# Reshaping a helical minibinder against MobC

The starting design was a 90-residue minibinder that laid two helices along a mostly helical face of its target, a MobC family plasmid mobilization relaxosome protein from Pseudomonadota. All structures and binding outcomes here were computed predictions, not measurements.

Target sequence: MRTKKTKYLKLRVSDQEYDSVHEKAVLAGCTVSEYVRSSLKRTRTWTLSDQEIVKAYIREIARIGNNLNQTARWVNTYKSRADAAQVISHLISIERLLQQLLLQQTSKKAARC

Starting binder: SDDDEEKDLAEFIELLREMIGYVRRQRAAVIEMSDLNQLMDFLRSQGSSPEIERLLAEAEREYNYYYDEFFENYARFNEAQRKAREVLLR

The binder's first helix set Ile13, Leu16, Ile20 and Val23 against a hydrophobic strip that included the target's Leu91, Leu98 and Leu102, while binder Arg24 and Arg27 formed salt bridges with target Glu95. The second helix brought Tyr67, Phe70, Phe71 and Tyr74 to the target's stretch from Leu68 to Lys79. Each variant was built on the best design so far, the incumbent, and compared with it.

## A10D, F12L, S34D and R85K

Together, A10D, F12L, S34D and R85K strengthened the modelled interaction. Binder Asp10 formed a salt bridge with target Lys109, and binder Glu6 gained one with target Arg112. Leu12 kept the target's Gln105 but lost its Ile61, Asp34 settled against target Ala84, and Lys85 grazed target Ile58 and Ile61. Better charge pairing may have helped, though no mutation was tested alone. All four were carried forward.

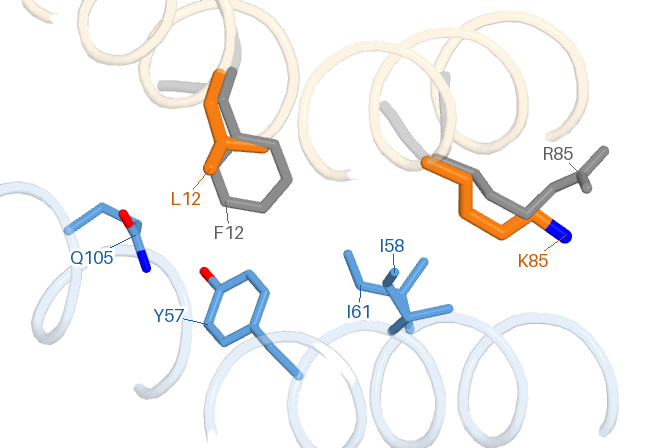
F12L and R85K near target Ile58, Ile61 and Gln105, with old side chains gray, new ones orange and target residues blue. Each close-up shows one of several predicted models, with close polar atoms joined by dashes; the discussion ignores those that don't recur across predictions.

## L16V and F77I

With L16V and F77I, the modelled interaction became much weaker. Val16 traded the target's Leu101 for Leu98, while Ile77 kept target Leu68 but no longer reached Leu98. Both replacements were smaller and branched near the backbone, so they may have filled the space less well and been less comfortable in a helix.

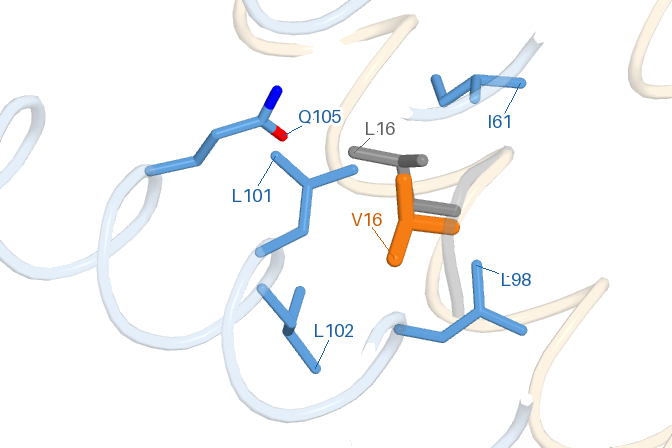
L16V near target Leu98, Leu101 and Leu102, with the old binder laid onto the new pose.

## F70A and V87K

The pair F70A and V87K weakened the modelled interaction. Alanine gave up the contacts that Phe70 had made with target Ala72 and Val75, and the binder moved. Binder position 87 had no lasting contact before or after, making the missing ring the likelier cause.

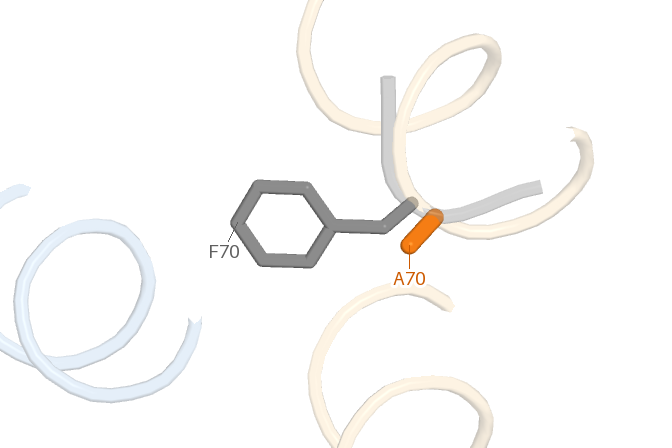
F70A, with the old binder superimposed on the new pose.

## L16I and Y63W

Introducing L16I and Y63W left the modelled interaction weaker. Ile16 kept leucine's partners and added target Leu98. Trp63 still lay against target Lys79 but lost the tyrosine's hydrogen bond to its backbone, a loss that may have outweighed the added hydrophobic contact.

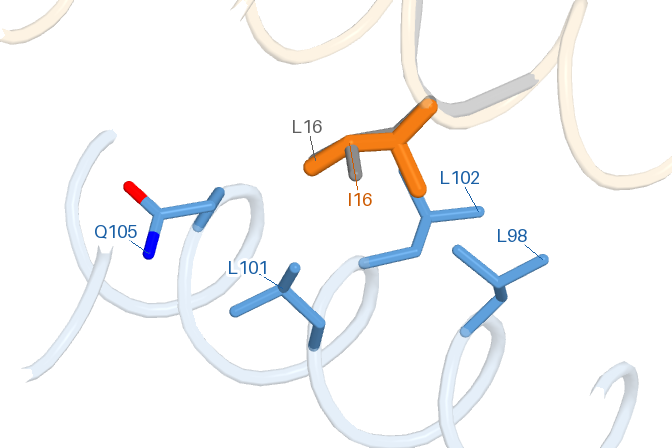
L16I beside target Leu98, Leu101 and Leu102, with the old binder overlaid on the new pose.

## D4E and Y67D

The variant carrying D4E and Y67D had a far weaker modelled interaction. Binder Tyr67 had rested on target Val75 and Lys79 and hydrogen-bonded to Asn76. Asp67 formed a salt bridge with that lysine but sat near the like-charged target Asp83, and the binder adopted a different pose. Since binder position 4 stayed off the interface, losing the tyrosine probably mattered more.

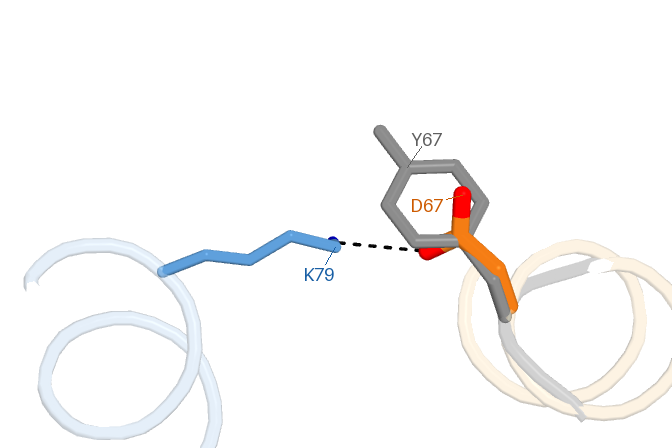
Y67D and target Lys79, with the old binder overlaid on the new pose.

## Q26V, M33L, Y63E and F71N

Combining Q26V, M33L, Y63E and F71N weakened the modelled interaction. Val26 kept target Leu91, Leu33 met target Trp74, and Glu63 replaced a backbone hydrogen bond to target Lys79 with a salt bridge. Asn71, small and polar, lost the ring's hold on target Ala72, Val75 and Asn76, a plausible cost that the new contacts did not repay.

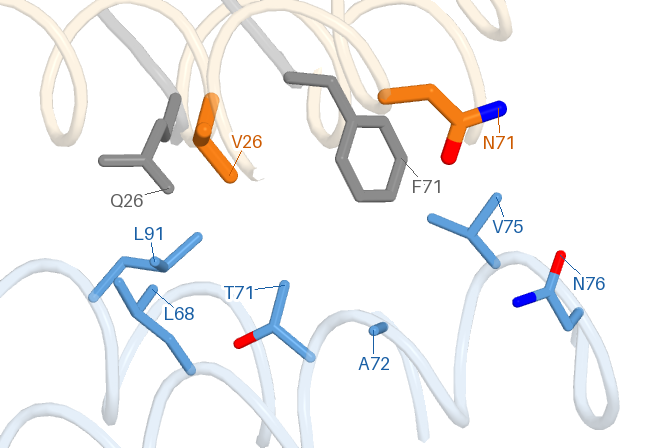
Q26V and F71N near target Ala72, Val75, Asn76 and Leu91.

## E5D, E6I, I13V and L16F

After E5D, E6I, I13V and L16F, the modelled interaction was much weaker. Binder positions 5 and 6 lost their salt bridges to target Arg112. Val13 retained only target Leu102, where isoleucine had also reached Gln105, Thr106 and Lys109, and Phe16 touched only target Leu101. The binder shifted, consistent with a loosened first helix.

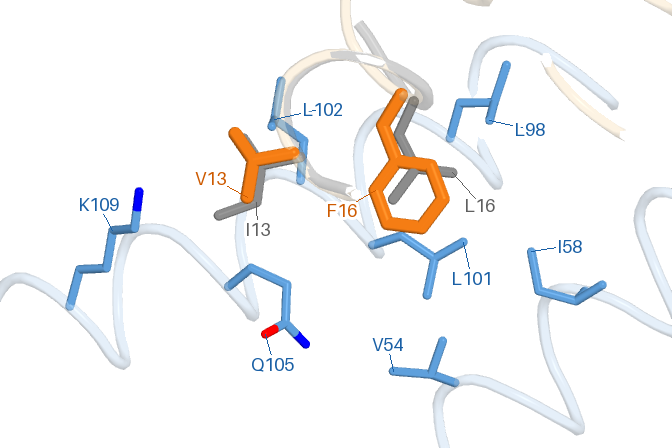
L16F and I13V near target Leu101, Leu102 and Gln105, with the old binder overlaid on the new pose.

## E6P and F70I

The mutations E6P and F70I gave a weaker modelled interaction. Proline removed a salt bridge to target Arg112 and may also have disturbed the helix. Ile70 kept target Val75 but exchanged Ala72 for Thr71, and binder Tyr74 lost target Ala72 as well.

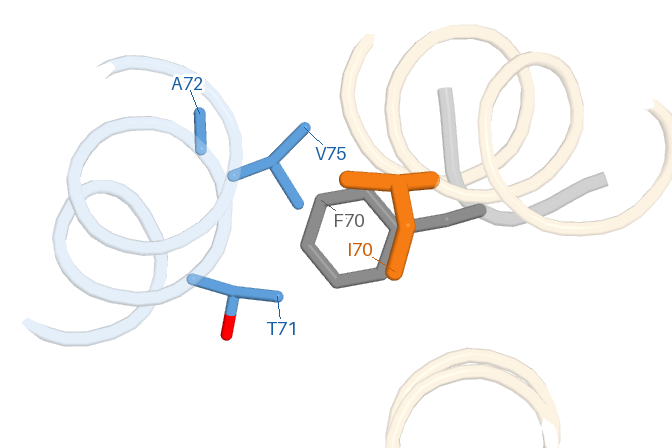
F70I beside target Thr71, Ala72 and Val75, with the old binder overlaid on the new pose.

## L16N and R27H

Under L16N and R27H, the modelled interaction weakened sharply. Asn16 hydrogen-bonded to the backbone of target Leu98 but put a polar group among leucines. His27 preserved the arginine's contacts with target Ile88, Leu91 and Ile92, without its salt bridge to Glu95. Either change could have been costly.

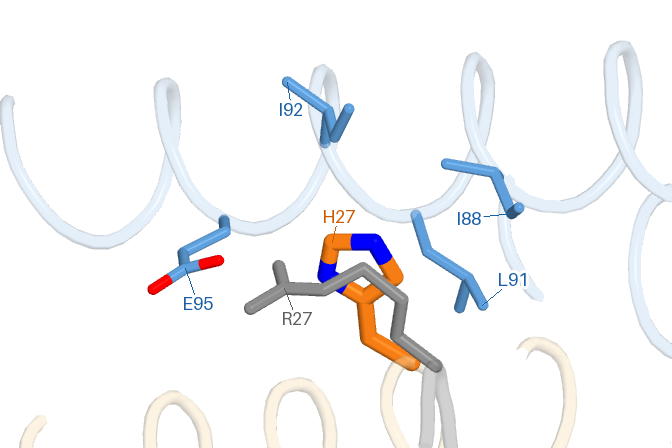
R27H among target Ile88, Leu91, Ile92 and Glu95.

## L9A, R27F, I31K and N78H

The set L9A, R27F, I31K and N78H made the modelled interaction far weaker. Ala9 fell short of target Lys108 and Lys109, Phe27 kept only target Ile88, and Lys31 lost that same isoleucine. His78 merely brushed the target, and the binder moved. Losses at both ends of the first helix, including a salt bridge to target Glu95, probably added up.

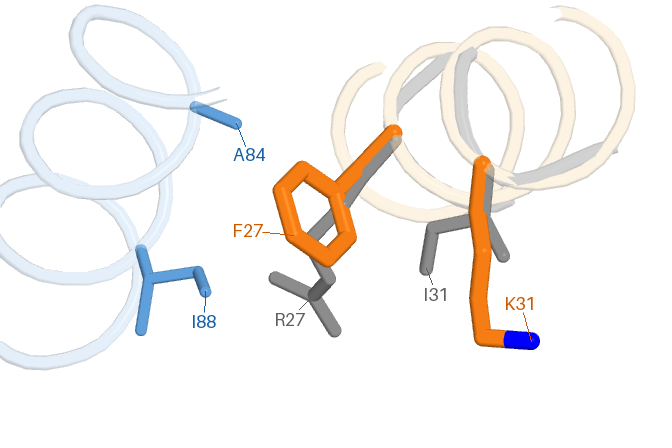
R27F and I31K near target Ala84 and Ile88, with the old binder overlaid on the new pose.

## E5D, D8N, L9Q and Q81L

With E5D, D8N, L9Q and Q81L, the modelled interaction was essentially unchanged. Salt bridges to target Arg44 and Arg112 disappeared, as did a hydrogen bond to the backbone of target Ile61. New hydrogen bonds, from binder Gln9 to the backbone of target Gln105 and from binder Asn37 to target Tyr78, may have compensated. The incumbent stayed.

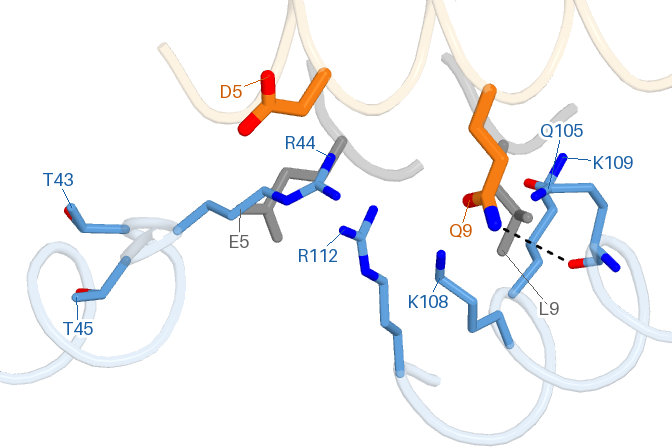
L9Q and E5D near target Arg44, Gln105, Lys109 and Arg112.

## D4W, V23L, F71K and Y74W

Bringing in D4W, V23L, F71K and Y74W greatly weakened the modelled interaction. Trp4 only skimmed target Trp46, and Leu23 lost target Leu91. Lys71 found no stable partner, while Trp74 kept a hydrogen bond to target Asn69 but left Ala72. Poorer coverage of the nonpolar patch around that alanine was one likely cost.

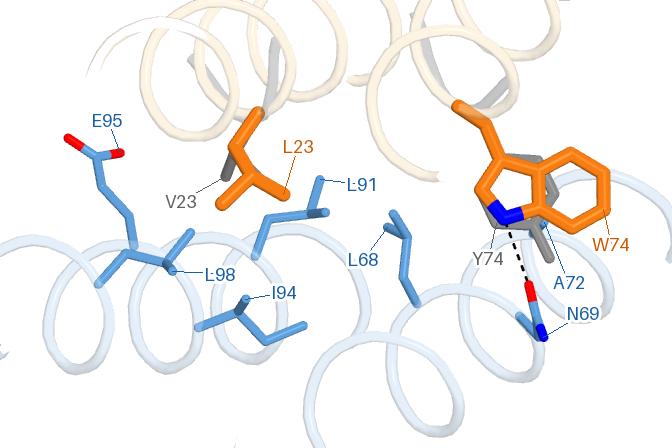
V23L and Y74W near target Asn69, Ala72, Leu91 and Ile94.

## R17K, N37S, F70M and F71Y

The combination of R17K, N37S, F70M and F71Y produced a weaker modelled interaction. Lys17 still met target Leu102, and Ser37 gave up only faint contacts. Met70 and Tyr71, however, both lost target Ala72 and Val75, suggesting that even chemically similar side chains fitted this patch less well than the phenylalanines.

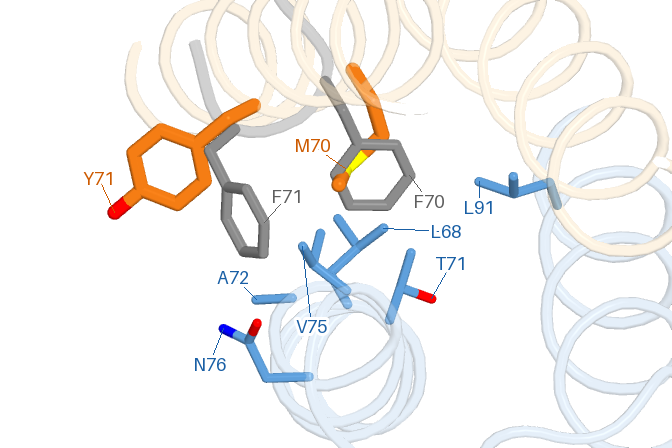
F70M and F71Y near target Thr71, Ala72, Val75 and Asn76.

## R24N and F70I

Pairing R24N with F70I made the modelled interaction much weaker. Short, neutral Asn24 could not maintain the salt bridge to target Glu95, and Ile70 held target Val75 without Ala72. F70I had accompanied a smaller setback earlier, which hinted that the arginine mattered, although neither variant isolated a mutation.

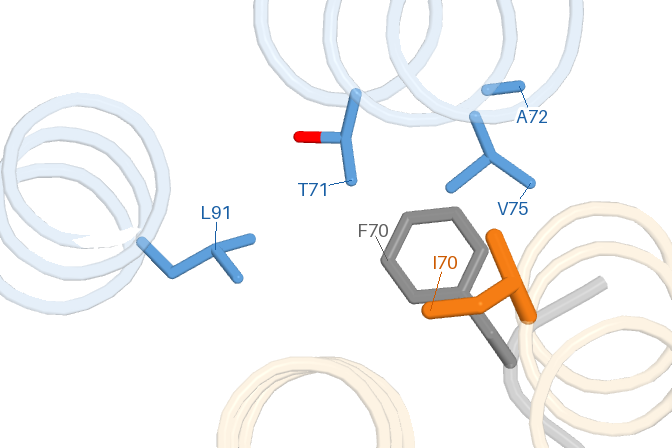
F70I near target Thr71, Ala72, Val75 and Leu91.

## E5D, V23L, Y63F and Y74F

Following E5D, V23L, Y63F and Y74F, the modelled interaction grew weaker. Asp5 lost target Arg44 and Arg112, and Leu23 exchanged target Leu91 for Leu68 and Leu98. Both new phenylalanines kept their packing but, lacking hydroxyls, dropped the hydrogen bonds to the target's Lys79 backbone and Asn69. These polar losses may have contributed.

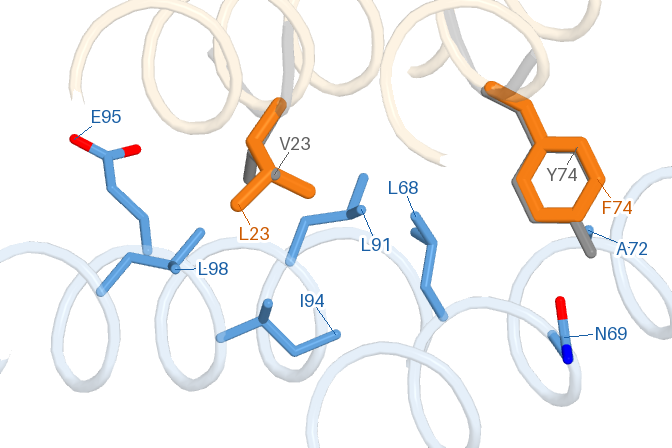
V23L and Y74F near target Leu68, Asn69, Ile94 and Leu98.

## E5D, I13M, V23L and F71D

A variant with E5D, I13M, V23L and F71D showed a far weaker modelled interaction. Asp5 again disengaged, Met13 lost target Lys109, and Leu23 lost target Leu91. Asp71 kept none of the phenylalanine's contacts, as might be expected for a charge facing the target's nonpolar Ala72 and Val75.

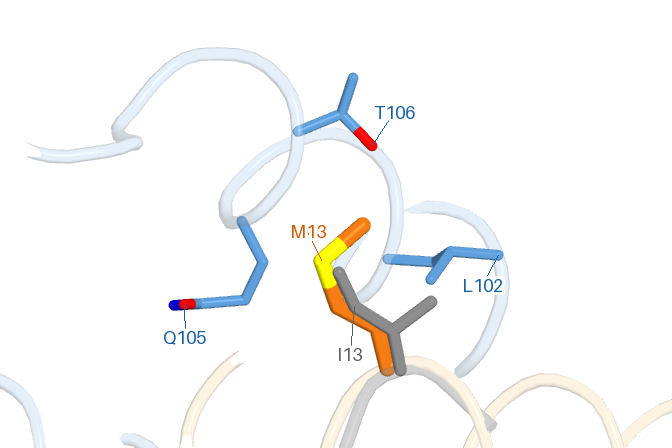
I13M beside target Leu102, Gln105 and Thr106, with the old binder overlaid on the new pose.

## R27Y and V30M

R27Y and V30M weakened the modelled interaction considerably. Binder Arg27 and Val30 had covered the target's Val87, Ile88, Leu91 and Ile92, with the arginine also pairing with Glu95. In the displaced complex, Met30 met target Leu68 instead and Tyr27 hardly reached it. Lost charge and added bulk may both have unseated this segment.

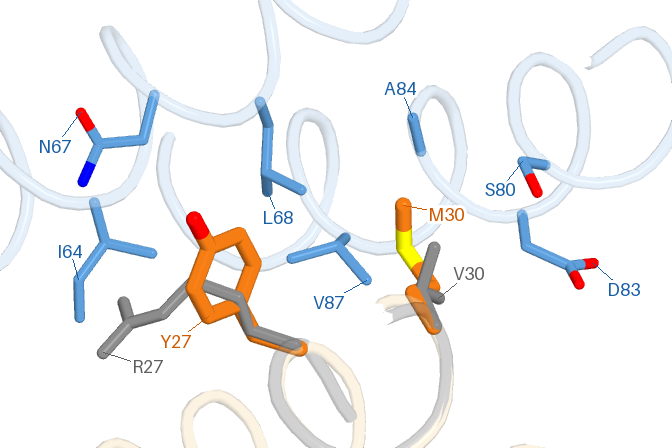
V30M and R27Y near target Leu68, Ala84 and Val87, with the old binder overlaid on the new pose.

## Q26M and Y74V

With Q26M and Y74V, the modelled interaction got stronger. Met26 kept target Leu91 and also reached Leu68, placing a flexible nonpolar chain between the leucines. Val74 retained only target Ala72, but binder Asn78 took over hydrogen bonding to target Asn69, and binder Asn37 settled against target Ser80. Methionine may have covered surface that the tyrosine vacated, though their effects could not be separated. Both mutations joined the incumbent.

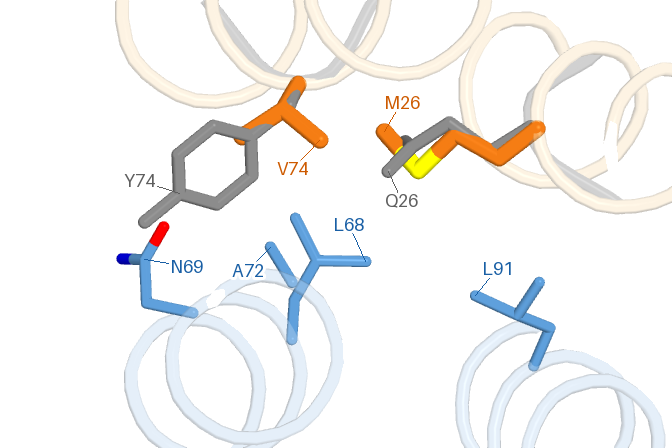
Y74V and Q26M among target Leu68, Asn69, Ala72 and Leu91.

## L16Y, R17M, Y67R and F71L

Adding L16Y, R17M, Y67R and F71L left the modelled interaction much weaker. Tyr16 reached more of the target and Met17 kept target Leu102, but binder Ile20 lost that leucine. Arg67 retained only target Val75, and Leu71 only target Ala72. Removing those aromatic rings, along with the hydrogen bond to target Asn76, plausibly outweighed any gain.

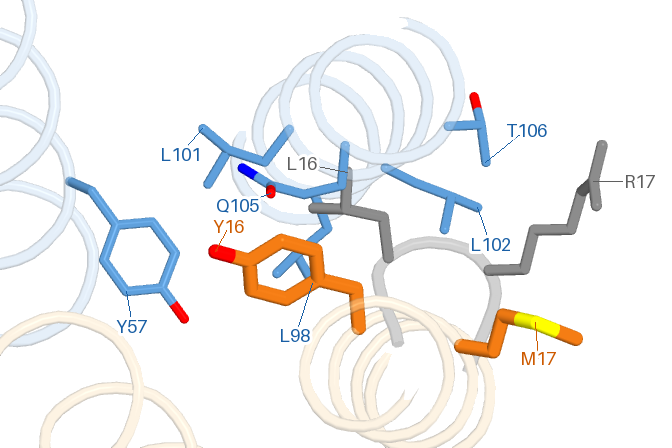
L16Y and R17M near target Leu101, Leu102 and Gln105.

## What MobC wanted from a binder

The best design carried A10D, F12L, Q26M, S34D, Y74V and R85K. Its modelled interaction was far stronger than that of the starting design, and its interface was predicted with confidence.

Final binder: SDDDEEKDLDELIELLREMIGYVRRMRAAVIEMDDLNQLMDFLRSQGSSPEIERLLAEAEREYNYYYDEFFENVARFNEAQRKAKEVLLR

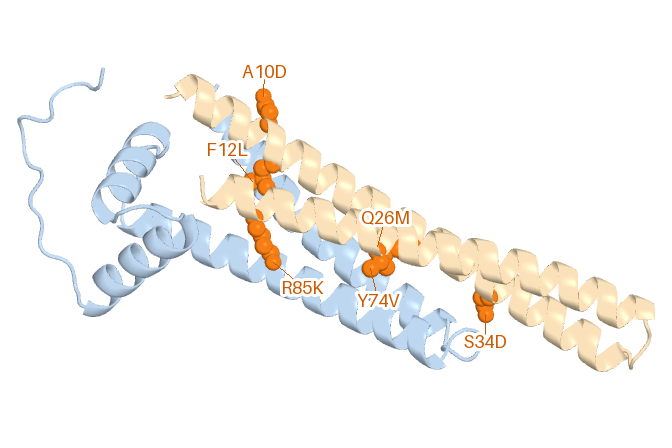
The whole final complex, with the target pale blue, the binder pale orange and side chains that differ from the start as orange spheres.

On the binder's first helix, the predictions favored aliphatic side chains of fitting size: Ile13, Leu16, Ile20, Val23 and Val30 along the target's hydrophobic strip, with Met26 spanning target Leu68 and Leu91. They also favored binder Arg24 and Arg27 opposite target Glu95. Acids at binder positions 5, 6 and 10 complemented target Lys109 and Arg112, although one variant shed the Arg112 salt bridges at no net cost.

On the second helix, the predictions favored Phe70 and Phe71 over target Ala72 and Val75, Phe77 against target Leu68 and Leu98, and hydrogen-bonding tyrosines at 63 and 67. Binder position 74 did not need a ring, at least alongside Met26.

The changes to avoid, by these predictions, were replacing those favored aromatics, removing either arginine facing target Glu95, swapping out binder Leu16 and enlarging binder Val23 to leucine. Every variant containing such a change had a weaker modelled interaction, but mutations always came in groups, so the recurring patterns were better evidence than any single result.